Minibinder design against pyrimidine/purine nucleoside phosphorylase

A tyrosine on one of the strands of pyrimidine/purine nucleoside phosphorylase marked the site on this target, with a phenylalanine and an aspartate following it in a loop. The binder was a helical protein of 89 residues. All structures and outcomes described here were computed, and experiments might show something different.

Target sequence: MTTETIDGVRLTTKANVYFDGKCVSHSFALPDGTKKSVGVVLPATLTFGTAAAEIMECVGGSCEYRLDGSDEWKQSGPGERFQVPANSKFDIRVTEAYHYICHYA

Starting binder sequence: SGEALRALKEAVRILKREDADSARYKRARRRAIREVRRMRLPRKVRRKIVQALEAADPGDAHAFSQHVFELRGYGEPRIAEAVERAARQ

At the start, Q66, H67 and E70 on the binder's fourth helix gathered around that tyrosine, target Y18, while binder F69 lay against a nearby strand. Each round applied mutations to the incumbent, the best design up to that point.

Round 1 made H67Q in helix 4, and the design ranked far worse. The histidine had rested against target Y18, and with glutamine the model could not place the binder reliably. Glutamine offers hydrogen bonds but has no ring, which suggested that contact between the two rings mattered. H67 stayed.

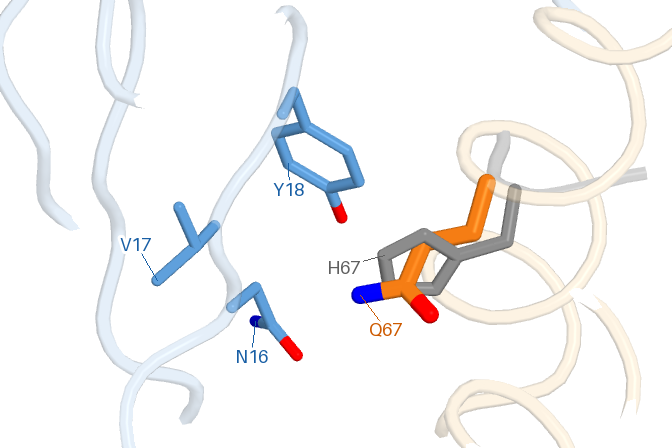
Binder mutation H67Q near target N16, V17 and Y18, with the old side chain in gray, the new one in orange and target residues in blue. Only one of the repeated predictions is pictured each time, with dashes for its possible hydrogen bonds; some don't hold up in repeat predictions, and the text doesn't count them.

Round 2 combined Q51L/E70Y, with a strongly negative predicted effect. Binder Q51, in helix 3, had only grazed target V17, whereas E70 lay against target Y18 and F19 and hydrogen bonded to the F19 backbone. No dependable complex emerged. A bulky tyrosine probably could not reproduce that bond, although the two mutations were not separated.

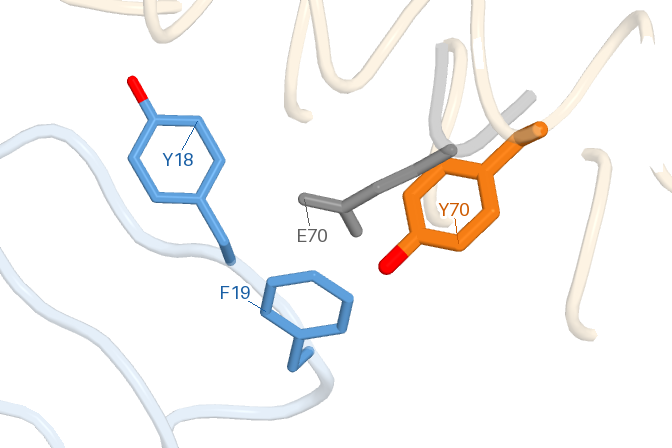
Binder E70Y beside target Y18 and F19.

In round 3, K44G/D60L/E70D made the design far less likely to bind, by the model. Binder K44 in helix 3 had brushed target D20, and binder D60, in a loop, had brushed target S27 and K35. The mutant's placement was uncertain. Glycine can loosen a helix, leucine suits polar neighbours poorly, and aspartate has less reach than glutamate, so any of them could have contributed.

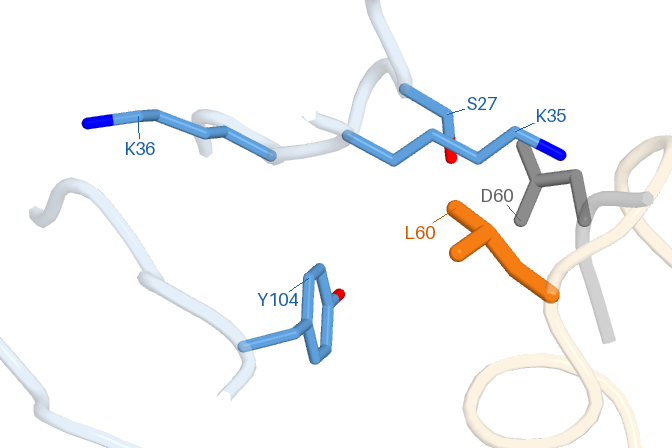
Binder D60L with target S27, K35, K36 and Y104.

Round 4 tried K48I/E70V, which ranked worse. Isoleucine in helix 3 gave up the lysine's faint contact with target V17, Y18 and F19. Binder V70 still touched target F19, but lost both Y18 and the backbone hydrogen bond. A small hydrophobic side chain appeared to do only part of the glutamate's job, though K48I may have shared in the cost.

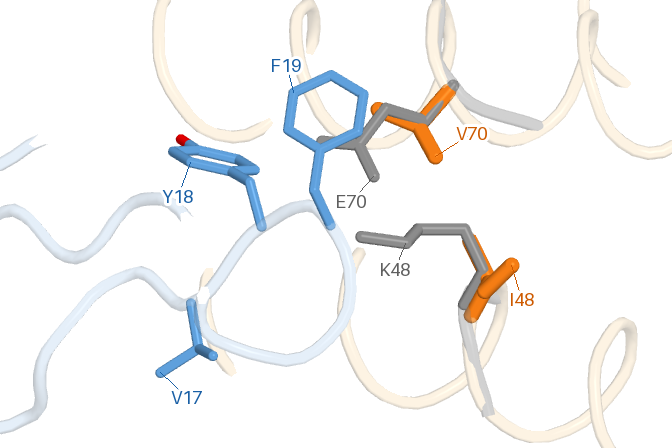
Binder E70V and K48I alongside target V17, Y18 and F19.

Round 5 tested E70Q alone, and the design was predicted to bind more weakly. Glutamine preserved the contacts with target Y18 and F19, including the backbone bond. Elsewhere, binder R88 met target N87, while binder E54 lost its salt bridge to target K14. That loss, or a weaker hydrogen bond from a neutral amide, might explain the result, but the local contacts did not show a cause.

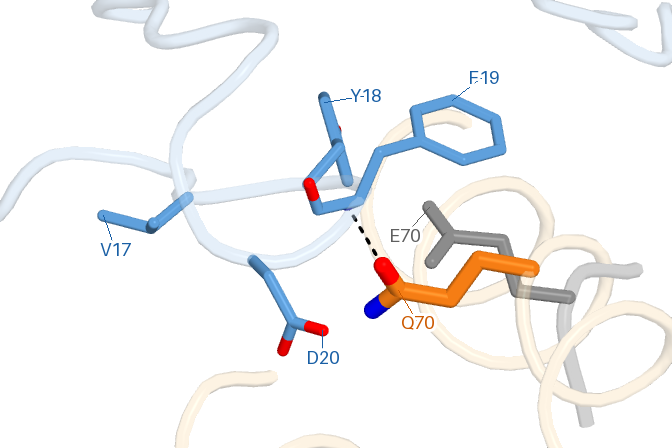
Binder E70Q with target V17, Y18, F19 and D20.

For Q66M in round 6, the predicted effect was large and negative. This helix 4 glutamine had touched target Y18 and F48 while hydrogen bonding to the backbone of G49. Methionine is similar in size but lacks the amide, and the model found no convincing arrangement for it. The polar tip probably helped fix the helix in position. The starting design remained the incumbent.

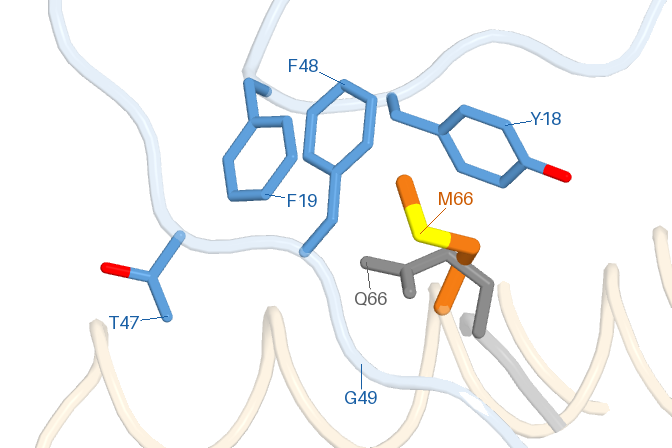
Binder Q66M among target Y18, F19, T47, F48 and G49.

Round 7 introduced H62P, and the design ranked better. Proline leaned on target Y104 just as histidine had, so the contacts did not explain the gain. Position 62 lies near the beginning of helix 4, where proline is often tolerated and may have stiffened the backbone. This design became the incumbent.

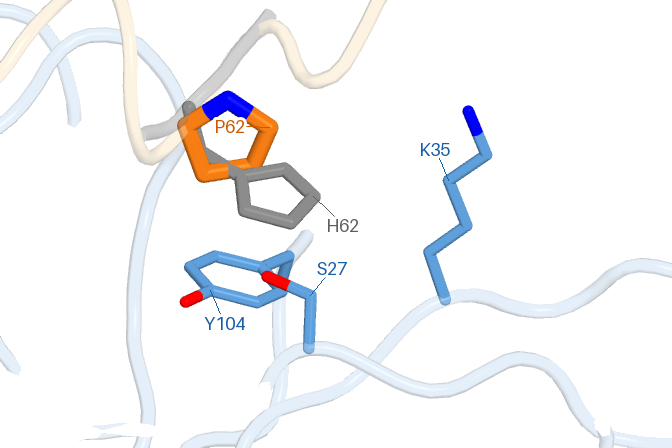
Binder H62P near target S27, K35 and Y104.

Round 8 paired A63M/E70F in helix 4 and ranked far worse. Binder A63 had sat just within reach of target N16 and Y18, and methionine may have crowded them. Phenylalanine at binder position 70 had no polar group for the target F19 backbone. With no trustworthy complex to inspect, either explanation remained possible.

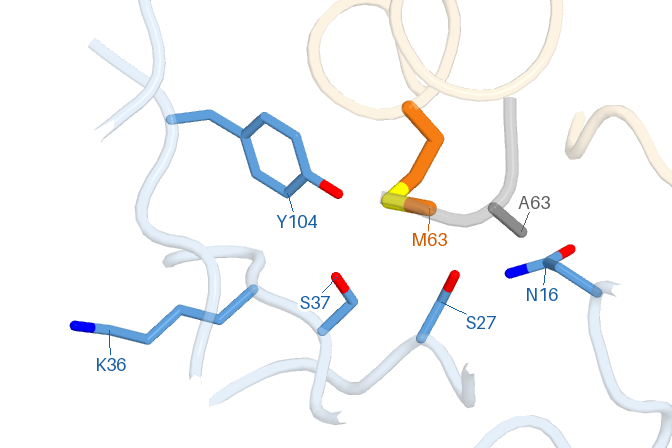
Binder A63M, with the old binder laid onto the new pose, and target N16, S27, K36, S37 and Y104.

With L15A in round 9, the design was predicted to bind more weakly. Neither leucine nor alanine at this helix 1 position made lasting contact with the target, so the interface offered no explanation. Trimming the leucine may have weakened the packing between the binder's own helices, and L15 was retained.

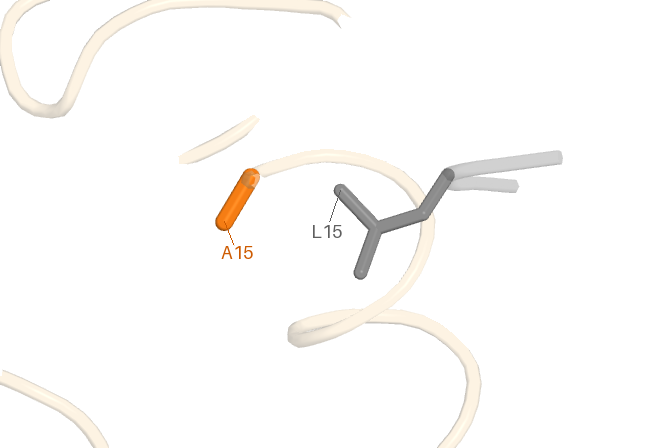
Binder L15A, with the old binder laid onto the new pose and no target residue close enough to draw.

Round 10 brought K44R/A63S, and the predicted effect was negative. In the incumbent, binder K44 formed a salt bridge with target D20, which arginine maintained. Serine turned the alanine's marginal contacts into hydrogen bonds with target N16 and S27. The contacts alone did not account for the decline. One possibility is that the new bonds failed to repay the cost of removing water from a hydroxyl.

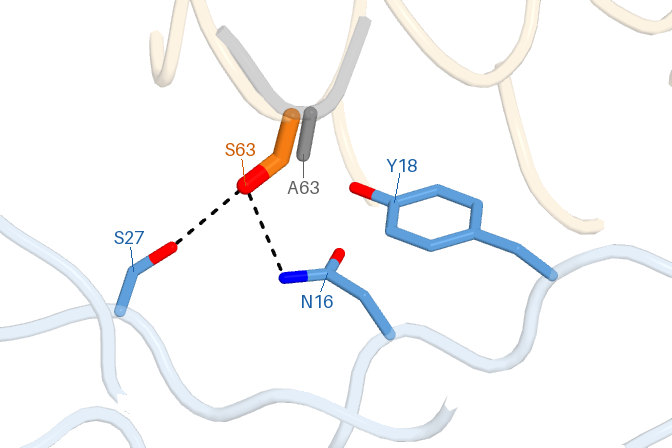
Binder A63S beside target N16, Y18 and S27.

After K44M/F69V in round 11, the model judged the design far less likely to bind. The ring of binder F69 had spread across target T47, F48, G49 and K89, and the mutant had no well-defined position on the target. A glycine leaves room for a flat ring to lie against a strand, a space valine would probably fill poorly. Methionine also removed the charge that had paired with target D20, so both mutations could have mattered.

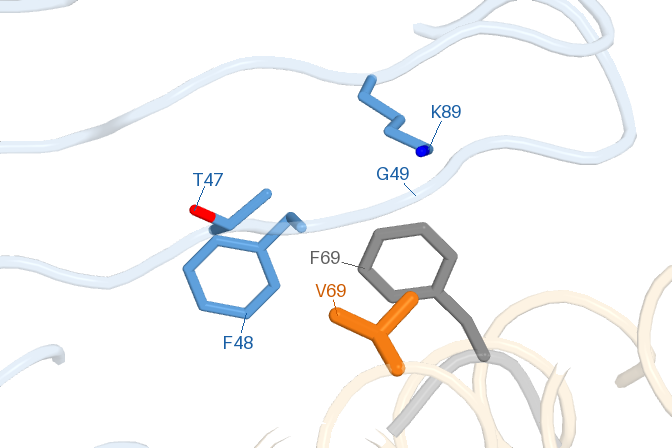
Binder F69V with target T47, F48, G49 and K89.

Round 12 made S65Y/A87R, and the design was predicted to bind more tightly. In helix 4, tyrosine settled against target A51, which serine had scarcely reached. In helix 5, where alanine had made no persistent contact, arginine also met target A51 and hydrogen bonded to target N87. Binder R88 joined it at N87, and binder Y74 bonded to target D20, while hydrogen bonds from binder K48 to target V17 and binder G59 to target K35 disappeared. The longer side chains seemed to extend the interface, and both were carried forward without either being tested alone.

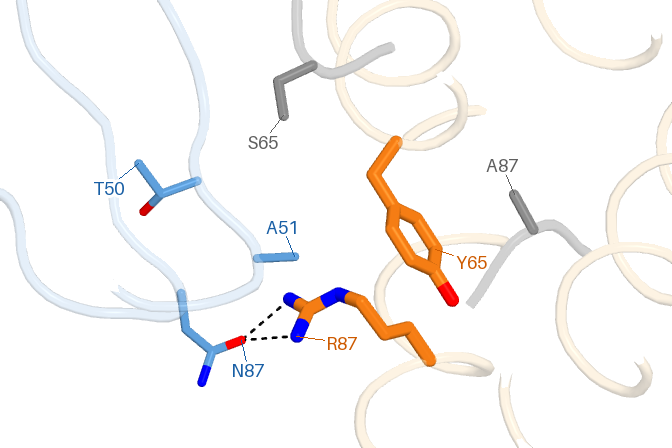
Binder A87R and S65Y, with the old binder laid onto the new pose, and target T50, A51 and N87.

In round 13, P58D/P62H had a positive predicted effect. Aspartate at the end of helix 3 made no stable target contact, where proline had skimmed target K35. The restored histidine still lay against target Y104, and the backbone of binder G59 regained its bond to target K35. Since proline had earlier been preferred at position 62, the gain may have come from freeing the backbone at 58, or from a changed preference in the newer interface. Both mutations entered the incumbent.

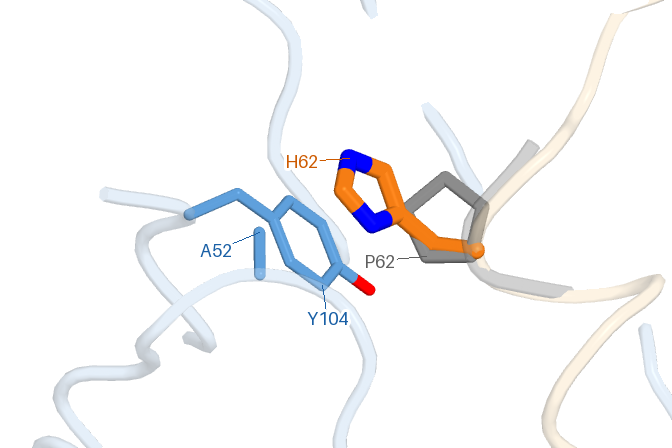
Binder P62H next to target A52 and Y104.

Round 14 applied A32M/D60E/G73F, which ranked better. Binder F73 in helix 4 reached target F19, where glycine had offered no steady contact. Binder E60 kept the hydrogen bond that D60 was by then making to target S27, and position 32 in helix 2 stayed out of the interface. Binder D58 replaced E54 as the salt bridge partner of target K14, and binder A63 closed against target Y18. Added aromatic contact and a firmer helix were plausible reasons, but no single mutation could be credited. All three were kept.

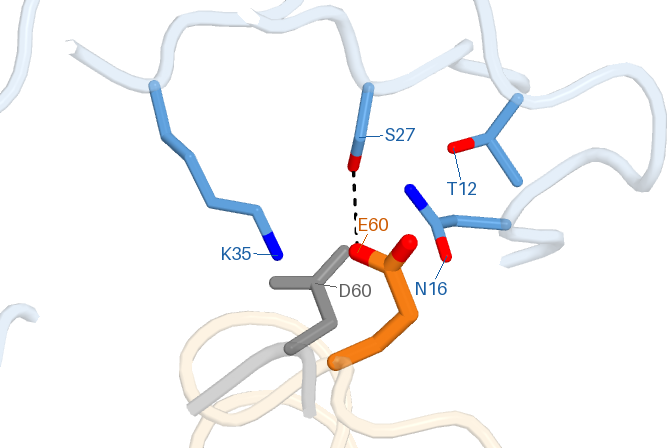
Binder D60E with target T12, N16, S27 and K35.

Round 15 tried E60T/E70G, and the design was predicted to bind far more weakly. The model no longer docked it with confidence. Threonine may have been too short to reach target S27, while glycine removed the whole side chain that had engaged target Y18 and F19 and may also have loosened helix 4. The incumbent stood.

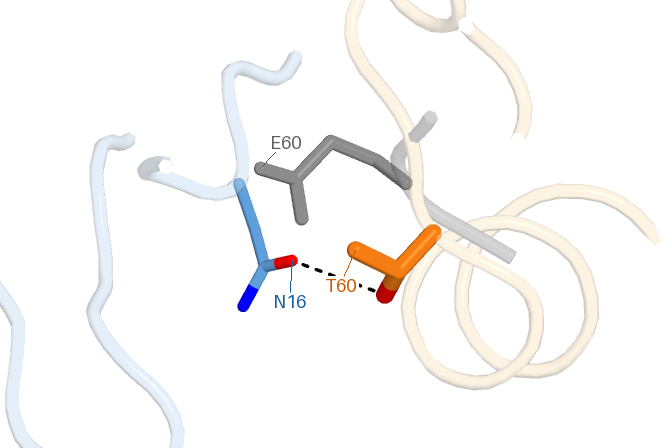
Binder E60T, with the old binder laid onto the new pose, and target N16.

In round 16, A63Q/E70M ranked far worse, with no reliable binding geometry. Binder A63 had fitted against target N16 and Y18, probably leaving little room for glutamine. Methionine had roughly the glutamate's length but lacked its carboxylate for the target F19 backbone. Their separate effects were unknown, and neither was adopted.

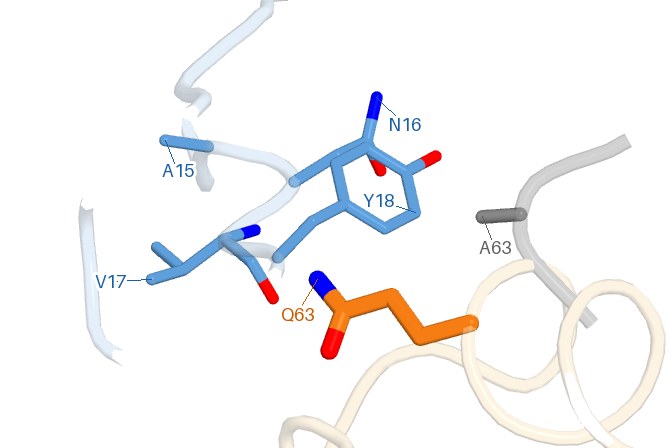
Binder A63Q near target A15, N16, V17 and Y18.

The best design overall came from round 14. It carried A32M/P58D/D60E/S65Y/G73F/A87R, with position 62 back at histidine. It ranked far better than the start, and its interface was predicted with confidence.

Final binder sequence: SGEALRALKEAVRILKREDADSARYKRARRRMIREVRRMRLPRKVRRKIVQALEAADDGEAHAFYQHVFELRFYGEPRIAEAVERARRQ

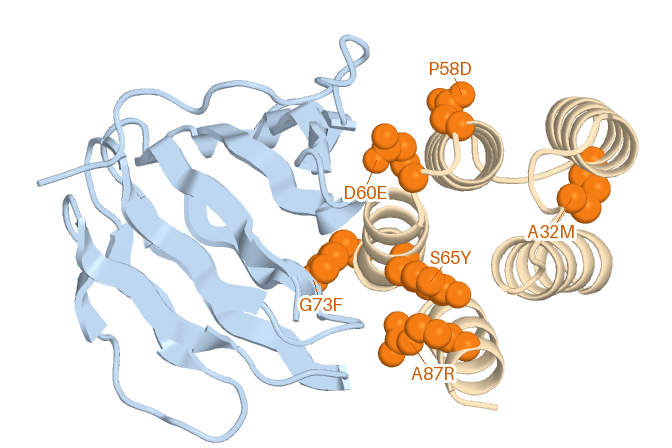
The final complex, with the target in pale blue, the binder in pale orange and side chains that differ from the start as orange spheres.

For this target, the predictions favored a helix that combined packing around target Y18 and F19 with hydrogen bonds to the target backbone. On the binder, that meant glutamine at 66 for target G49, a histidine ring at 67 for target Y18, and glutamate at 70 for the target F19 backbone. A broad aromatic residue at 69 and a small alanine at 63 also appeared suitable, although their replacements were tested only in combination.

Around that centre, the better designs had aromatic rings at binder 65 and 73 for target A51 and F19, arginine at binder 87 for target N87, and acids at binder 58 and 60 for target K14 and S27, all introduced alongside other mutations. Either histidine or proline at binder 62 could cover target Y104. The predictions argued against losing the amide at 66, losing the rings at 67 or 69, enlarging 63 or trimming binder L15. Most consistently, they disfavored replacing binder E70, since every design that did so ranked worse, even with glutamine.